Side-chain replacements in a minibinder against a Rhodococcus DUF3562 protein

The target was a DUF3562 domain-containing protein from Rhodococcus.

Target sequence: MDSSTEDLAIAWAVHHLRGQFPGVSPDLVESLVAEVHARYDNCKIRDFVPLFVERRAREQLHKGLGGTVFQA

Starting binder: PSPAEYRRYLENYADRLAERLYRRFEAKGIGFSKEEVEAAIYSAVMTFPEGVSNRKVLAVLERKAERGEAEIYKYLANELKEIVEEEEANN

Structure prediction before any mutation:
């Protein structure tokens, strides 16, 4: 998967999560997704990275533990 | 099963297999992350249009290792081969 296709898929993940969590700041959702996405920087195989990123970001948003962590 | 049900089945299969293979990597000190194992196993599993088995996934991992697609595939193939051989010996 090329980087521009991956970037588009990540943008869609942010869009979906903003819709699912409308009470969370849109900028905080974007920052969380970027943080989770960075965990995959060392993976050579990238076809499913956006799936993993959205799934893990959703899990963190459900926990609600990152309200103060997502201040940036 | 519907296409969505089949995809969910493959994802569950891949998740369980990746977890099992990652634990074997940890036990043997093989230095790939959980994220790297998940990504590689999904690449091997999620292309099956019908039915999946550890033997079929092993063949895919061996082909990917032979083609040099990523270093992790040879390590995954080695570990899955042990699992498949153990399973077939117990049947």
């Amino acid at each position: 998967m090329d980087s521009s296709t991956e970037d588009l898929a990540i943008a869609w993940a942010v869009h979906h999560l903003r819709g699912q969590f409308p009470g969370v700041s849109p900028d905080l959702v974007e920052s969380l997704v970027a943080e989770v996405h960075a965990r995959y920087d060392n993976c050579k195989i990238r076809d499913f990275v956006p799936l993993f990123v959205e799934r893990r970001a959703r899990e963190q948003l459900h926990k609600g533990l990152g309200g103060t962590v997502f201040q940036a | 099963p519907s296409p969505a049900e089949y995809r969910r089945y493959l994802e569950n299969y891949a998740d369980r297999l990746a977890e099992r293979l990652y634990r074997r990597f940890e036990a043997k000190g093989i230095g790939f992350s959980k994220e790297e194992v998940e990504a590689a196993i999904y690449s091997a599993v999620m292309t099956f249009p019908e039915g999946v088995s550890n033997r079929k996934v092993l063949a895919v991992l061996e082909r990917k290792a032979e083609r040099g697609e990523a270093e992790i595939y040879k390590y995954l193939a080695n570990e899955l081969k042990e699992i498949v051989e153990e399973e077939e010996a117990n049947n």

All structures and outcomes here are a model's predictions and have not been verified by experiment.

Step 1. Replacing the binder's methionine 46 with glycine appeared highly detrimental to predicted binding. Met46, in helix 2, had rested against the target's Phe48, whereas glycine made no lasting contact. Losing that hydrophobic cover probably mattered, and glycine's flexibility may also have weakened the helix. The starting design remained the parent, meaning the best design so far, on which the next step was built.

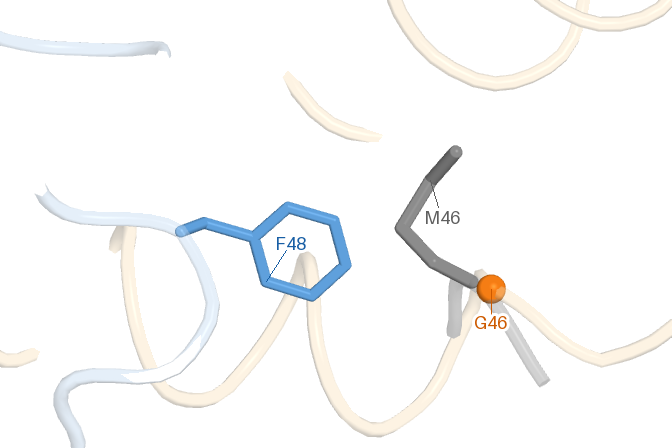
Methionine 46 to glycine beside the target's Phe48, with the old side chain in gray, the new one in orange and target residues in blue. Only one of the repeated predictions is pictured each time, with dashes for its possible hydrogen bonds; the discussion ignores those that don't recur across predictions.

Step 2. With glutamate 11 to glutamine and alanine 39 to glutamate, one would expect weaker binding than the parent's. Position 11, in helix 1, only grazed the target's Leu51 either way. In helix 2, Ala39 had touched the target's Ile45, while Glu39 also reached Arg46, Phe48, Val49 and Phe52 and hydrogen-bonded to the backbone of target residues 47 to 49. Meanwhile the binder's Tyr42 lost contact with Leu51, and its Lys34 came near the like-charged target Arg56. Burying a carboxylate among hydrophobic groups may have cost more than the hydrogen bonds repaid, though the two replacements could not be judged separately. Neither was kept.

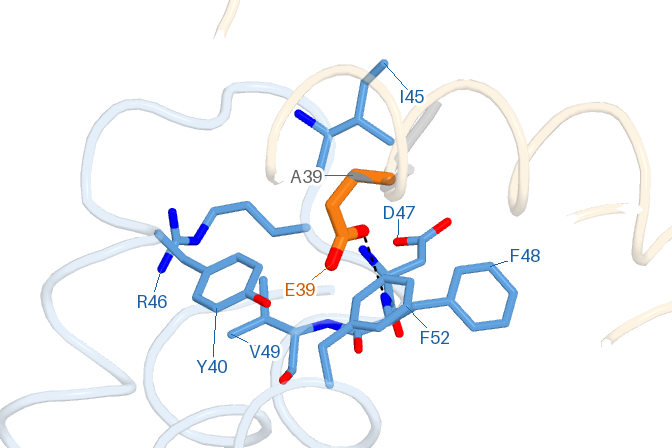
Alanine 39 to glutamate, with the target's Tyr40, Ile45 through Val49, and Phe52.

Step 3. Predicted binding after proline 3 to glutamate was essentially unchanged. This position, at the start of the binder's helix 1, had no persistent contact with the target in either form, so the new charge had no evident partner. The parent kept its proline.

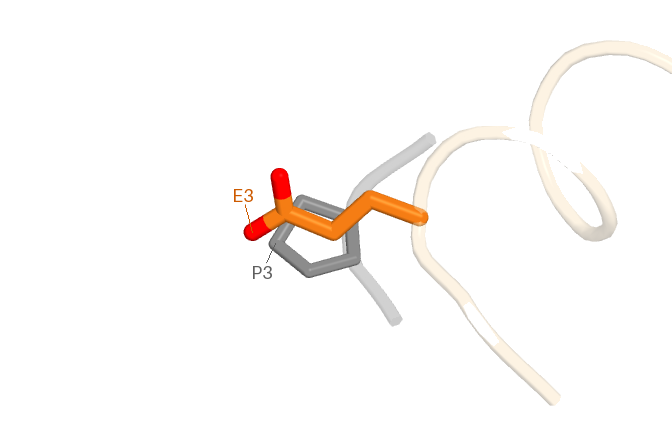
Proline 3 to glutamate, with no target residue near enough to be drawn.

Step 4. When the binder took on isoleucine 72 to lysine, its predicted engagement with the target was severely impaired. Ile72, in helix 4, had only brushed the target's Ile45, and the variant could not be placed reliably on the target. So faint a contact hardly explained the loss. Perhaps the isoleucine supported the binder's own fold, or a positive charge was unwelcome near the target's Lys44. Ile72 stayed.

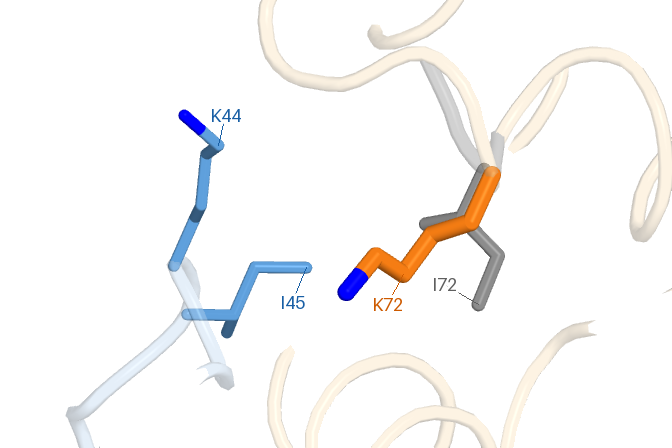
Isoleucine 72 to lysine, with the target's Lys44 and Ile45.

Step 5. The variant carrying aspartate 15 to valine and tyrosine 73 to phenylalanine had a computed affinity far below the parent's. Asp15, in helix 1, had formed a salt bridge with the target's Arg55, and Tyr73, in helix 4, had leaned on the target's Ile45. The model found no dependable bound arrangement for the variant. Valine could not pair with arginine, which offered one explanation, but the missing tyrosine hydroxyl might have contributed too. Both replacements were dropped.

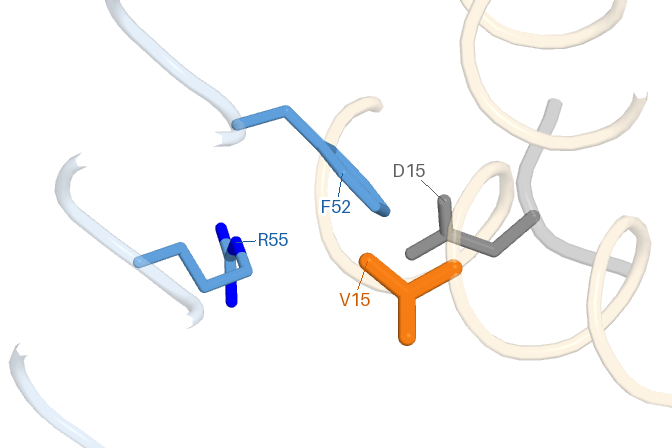
Aspartate 15 to valine, with the target's Phe52 and Arg55.

Step 6. Next came glutamate 11 to aspartate and glutamate 38 to aspartate, which together lowered predicted affinity sharply. Asp11 gained a salt bridge with the target's Arg55, and the binder's Glu35 picked up contact with the target's Arg39. In helix 2, however, Asp38 kept Glu38's contact with the target's Phe52 but lost its salt bridge to Arg56. Being one carbon shorter, it plausibly could not reach. Aspartate also favors helices less than glutamate does, so either replacement could have done harm, and the parent stood.

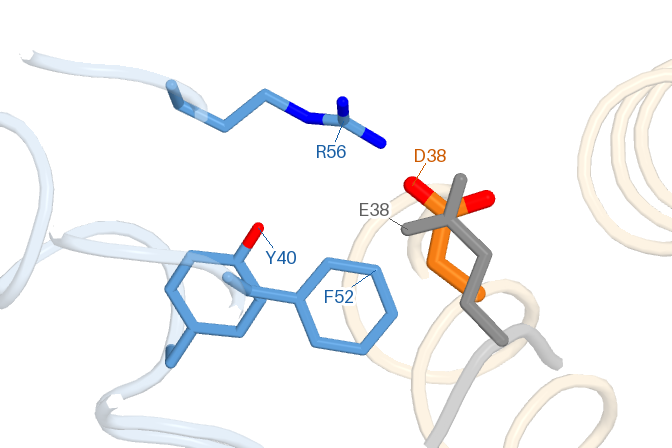
Glutamate 38 to aspartate, with the target's Tyr40, Phe52 and Arg56.

Step 7. Tyrosine 42 to lysine appeared very damaging to modelled binding. From helix 2, Tyr42 had nestled against the target's Phe48, Leu51 and Phe52 while hydrogen-bonding to Arg55. The lysine variant had no trustworthy position on the target. Tyrosine seemed well suited here because it offered a broad ring to the hydrophobic patch and a hydroxyl to the polar edge, neither of which lysine supplied. Tyr42 was retained.

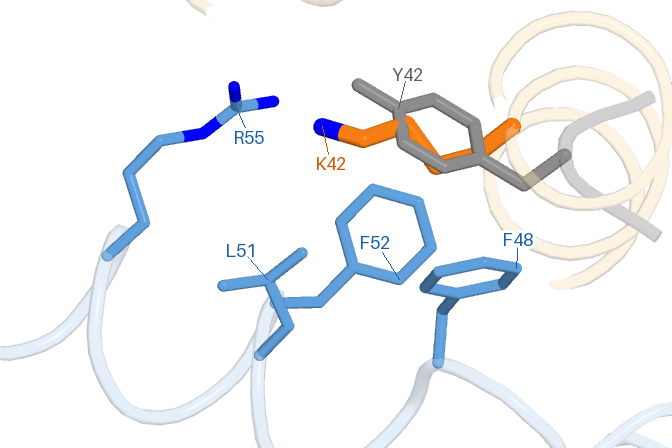
Tyrosine 42 to lysine, with the target's Phe48, Leu51, Phe52 and Arg55.

Step 8. One would expect the glutamate 35 to leucine variant to bind more tightly than the parent. Glu35, in helix 2, had touched the target's Tyr40 and formed a salt bridge with Arg56. Leu35 gave up that bridge and lay against the target's Arg39 and Tyr40, while the binder's Glu38 lost its contact with Phe52. Since Glu38 already paired with Arg56, a second acid may have added little, and a neutral side chain may have sat more comfortably beside the tyrosine ring. This variant became the parent.

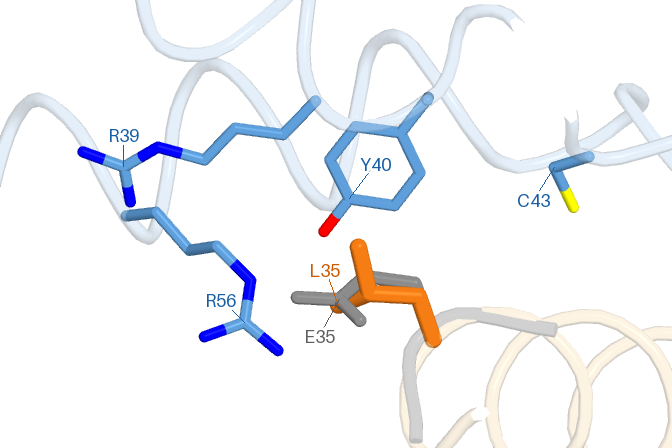
Glutamate 35 to leucine, with the target's Arg39, Tyr40, Cys43 and Arg56.

Step 9. Predicted binding after alanine 39 to leucine was improved. Where alanine had reached only the target's Ile45, leucine touched Tyr40, Cys43, Ile45, Phe48, Val49 and Phe52, and the binder's Glu38 regained its contact with Phe52. The likely reading was that alanine had left a hydrophobic pocket underfilled. Glutamate had entered much the same space in step 2, but leucine filled it without burying a charge. Leu39 joined Leu35 in the new parent.

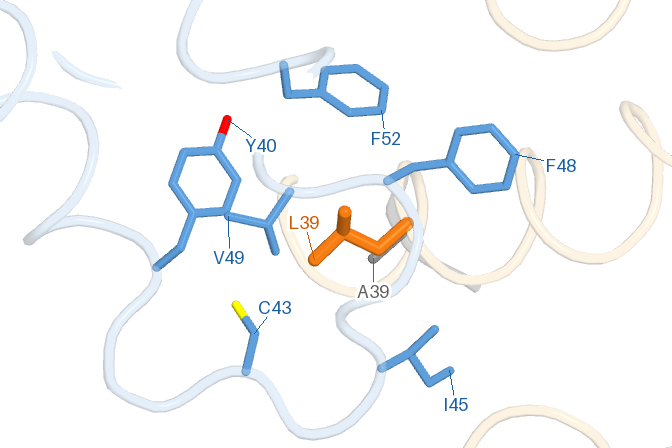
Alanine 39 to leucine, with the target's Tyr40, Cys43, Ile45, Phe48, Val49 and Phe52.

Step 10. With methionine 46 to phenylalanine, the binder's predicted engagement was roughly preserved. Both side chains lay against the target's Phe48. A salt bridge that the binder's Glu11 had by then formed with the target's Arg55 disappeared, with no clear net effect. Taken with step 1, this suggested that position 46 needed hydrophobic bulk but gained nothing extra from a ring. Methionine stayed.

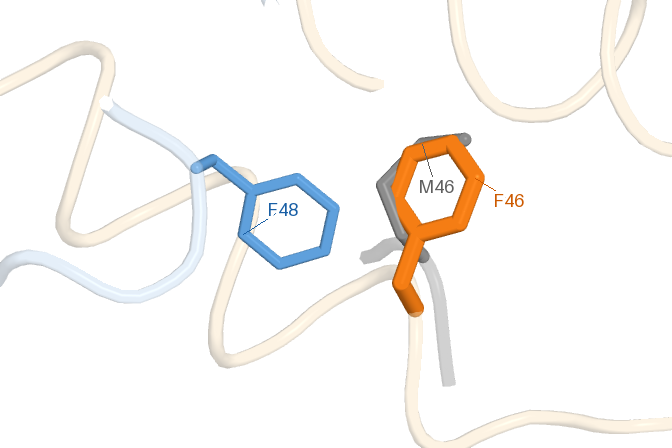
Methionine 46 to phenylalanine, with the target's Phe48.

Step 11. The variant with leucine 39 to valine and methionine 46 to tyrosine showed a large decrease in computed affinity. Val39 still touched the target's Tyr40, Ile45 and Phe52 but no longer reached Cys43, Phe48 or Val49. Tyr46 kept the contact with Phe48. Because phenylalanine had been tolerated at 46, the shorter valine was the likelier culprit, although a penalty from the tyrosine hydroxyl could not be excluded. Neither replacement went forward.

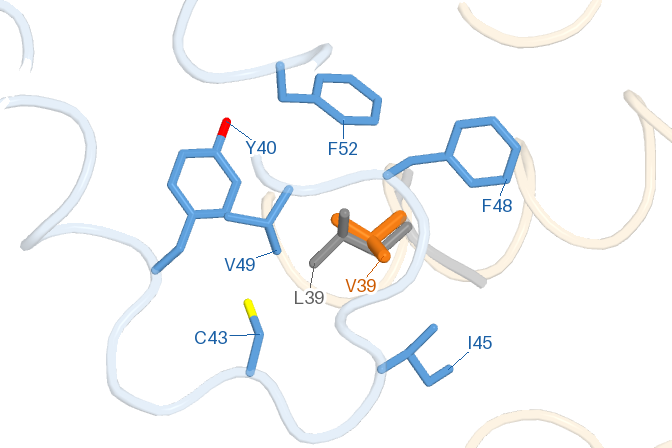
Leucine 39 to valine, with the target's Tyr40, Cys43, Ile45, Phe48, Val49 and Phe52.

Step 12. Isoleucine 72 to arginine left predicted affinity far lower than the parent's. As with lysine, a marginal contact with the target's Ile45 gave way to a complex that could not be modelled with confidence. Both long, positive side chains had now fared badly here, but the contacts did not reveal whether the cause was the added charge or the missing isoleucine. The parent was unchanged.

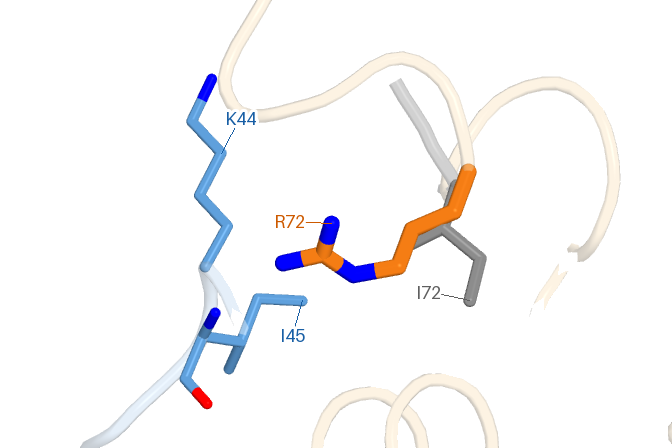
Isoleucine 72 to arginine, laid onto the earlier design's pose, with the target's Lys44 and Ile45.

Step 13. Glutamate 69 to arginine appeared inconsequential for predicted binding. This residue sat in a binder loop and made no sustained contact with the target before or after, which probably explained why even a charge reversal was tolerated. It was not adopted.

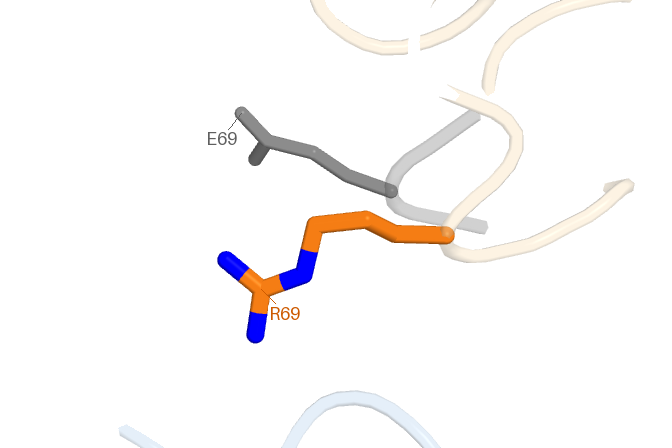
Glutamate 69 to arginine, with no target residue within drawing range.

Step 14. One would expect the aspartate 15 to threonine variant to bind more weakly than the parent. The salt bridge with the target's Arg55 dwindled to a glancing touch, as threonine had no charge to offer. This single replacement supported the idea that losing Asp15 had contributed in step 5, without accounting for all of that larger drop. Asp15 was kept.

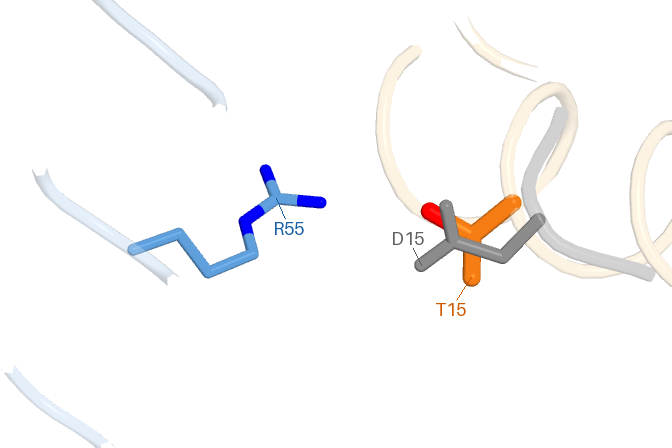
Aspartate 15 to threonine, with the target's Arg55.

Step 15. Predicted binding after glutamate 69 to leucine was about the same. Leucine, too, stayed clear of the target. With acidic, basic and hydrophobic side chains all faring alike, this loop position seemed to matter little, and the parent kept Glu69.

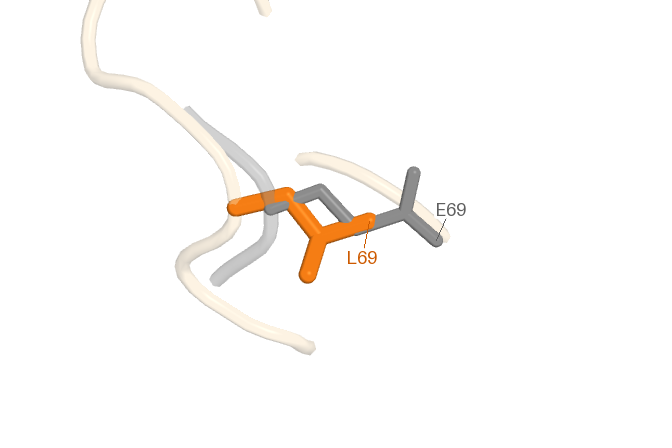
Glutamate 69 to leucine, with no target residue close enough to show.

Step 16. When the binder took on leucine 35 to asparagine and alanine 70 to serine, its predicted engagement was enhanced. Asn35 kept the contact with the target's Tyr40 and let go of Arg39. In the loop, Ser70 touched the target's Ile45 just as alanine had. The contacts did not explain the gain, and neither replacement could be credited alone. The result did suggest that position 35 need not be hydrophobic, and that shedding the charge may have been what helped in step 8. Both replacements entered the parent.

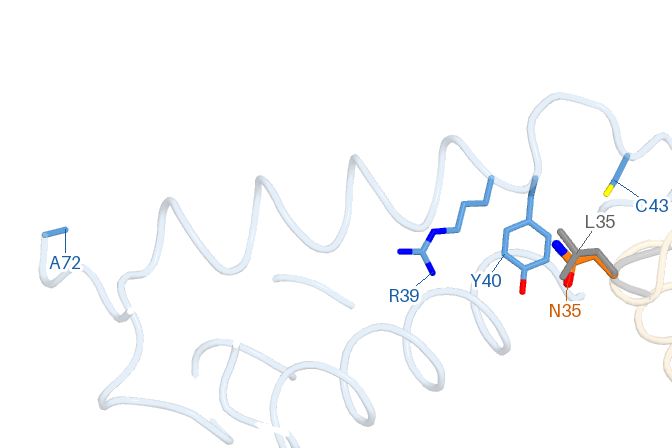
Leucine 35 to asparagine, with the target's Arg39, Tyr40, Cys43 and Ala72.

Step 17. The tyrosine 42 to aspartate variant had a greatly decreased computed affinity. No convincing complex emerged once the ring against the target's Phe48, Leu51 and Phe52 and the hydrogen bond to Arg55 were taken away. An acid might have been expected to suit that arginine, but both charges had now fared very poorly here, pointing to the uncharged ring as the important feature. Tyr42 remained.

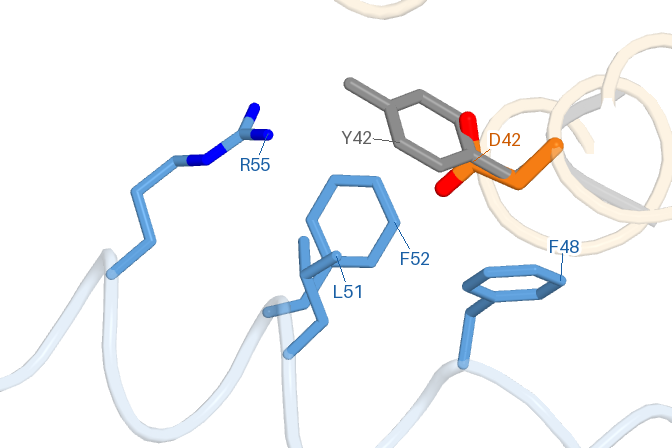
Tyrosine 42 to aspartate, laid onto the earlier design's pose, with the target's Phe48, Leu51, Phe52 and Arg55.

Step 18. Leucine 39 to asparagine lowered predicted affinity steeply. Of leucine's partners in the target pocket, asparagine still packed against only Ile45 and Phe52, and it added a hydrogen bond to the backbone of Val49. The two side chains are similar in size, so the loss probably reflected a polar amide in a site that preferred hydrocarbon. As in step 2, backbone hydrogen bonding did not rescue the design, and Leu39 stayed.

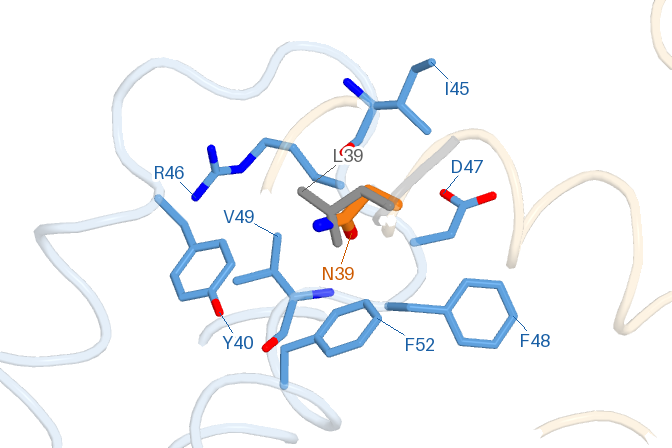
Leucine 39 to asparagine, with the target's Tyr40, Ile45 through Val49, and Phe52.

The best design overall came from step 16 and carried glutamate 35 to asparagine, alanine 39 to leucine and alanine 70 to serine. It was predicted to bind far better than the starting binder, with a confidently modelled interface.

Final binder: PSPAEYRRYLENYADRLAERLYRRFEAKGIGFSKNEVELAIYSAVMTFPEGVSNRKVLAVLERKAERGESEIYKYLANELKEIVEEEEANN

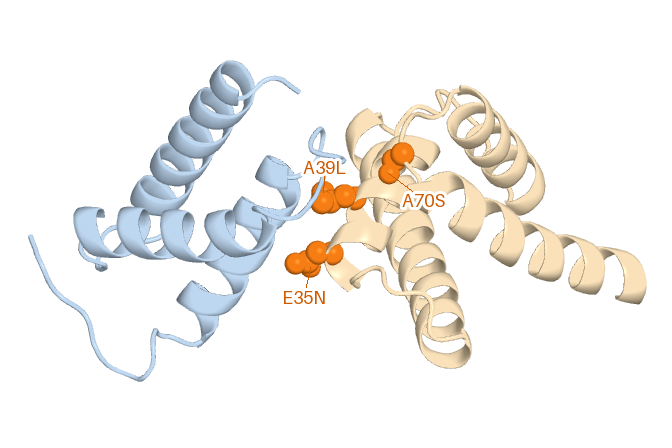
The final complex, with the target in pale blue, the binder in pale orange and side chains that differ from the start as orange spheres.

For this target, the predictions favored a hydrophobic center supplied by the binder's helix 2. That meant leucine at 39 to fill the pocket lined by the target's Tyr40, Cys43, Ile45, Phe48, Val49 and Phe52, tyrosine at 42 to span Phe48, Leu51 and Phe52 and reach Arg55, and methionine or phenylalanine at 46 to cover Phe48. Around that center they favored acids facing the target's arginines, most clearly Asp15 with Arg55 and, less certainly, Glu38 with Arg56. Binder position 35 did best uncharged beside the target's Tyr40, with asparagine there accompanied by Ser70. The binder's Ser70 and Tyr73 flanked the target's Ile45, though their separate contributions were untested, and positions 3 and 69 tolerated what was tried.

The predictions argued against small or polar side chains at binder position 39, a charge at 42, glycine at 46, loss of the acid at 15, shortening Glu11 and Glu38 together, and a positive residue in place of Ile72.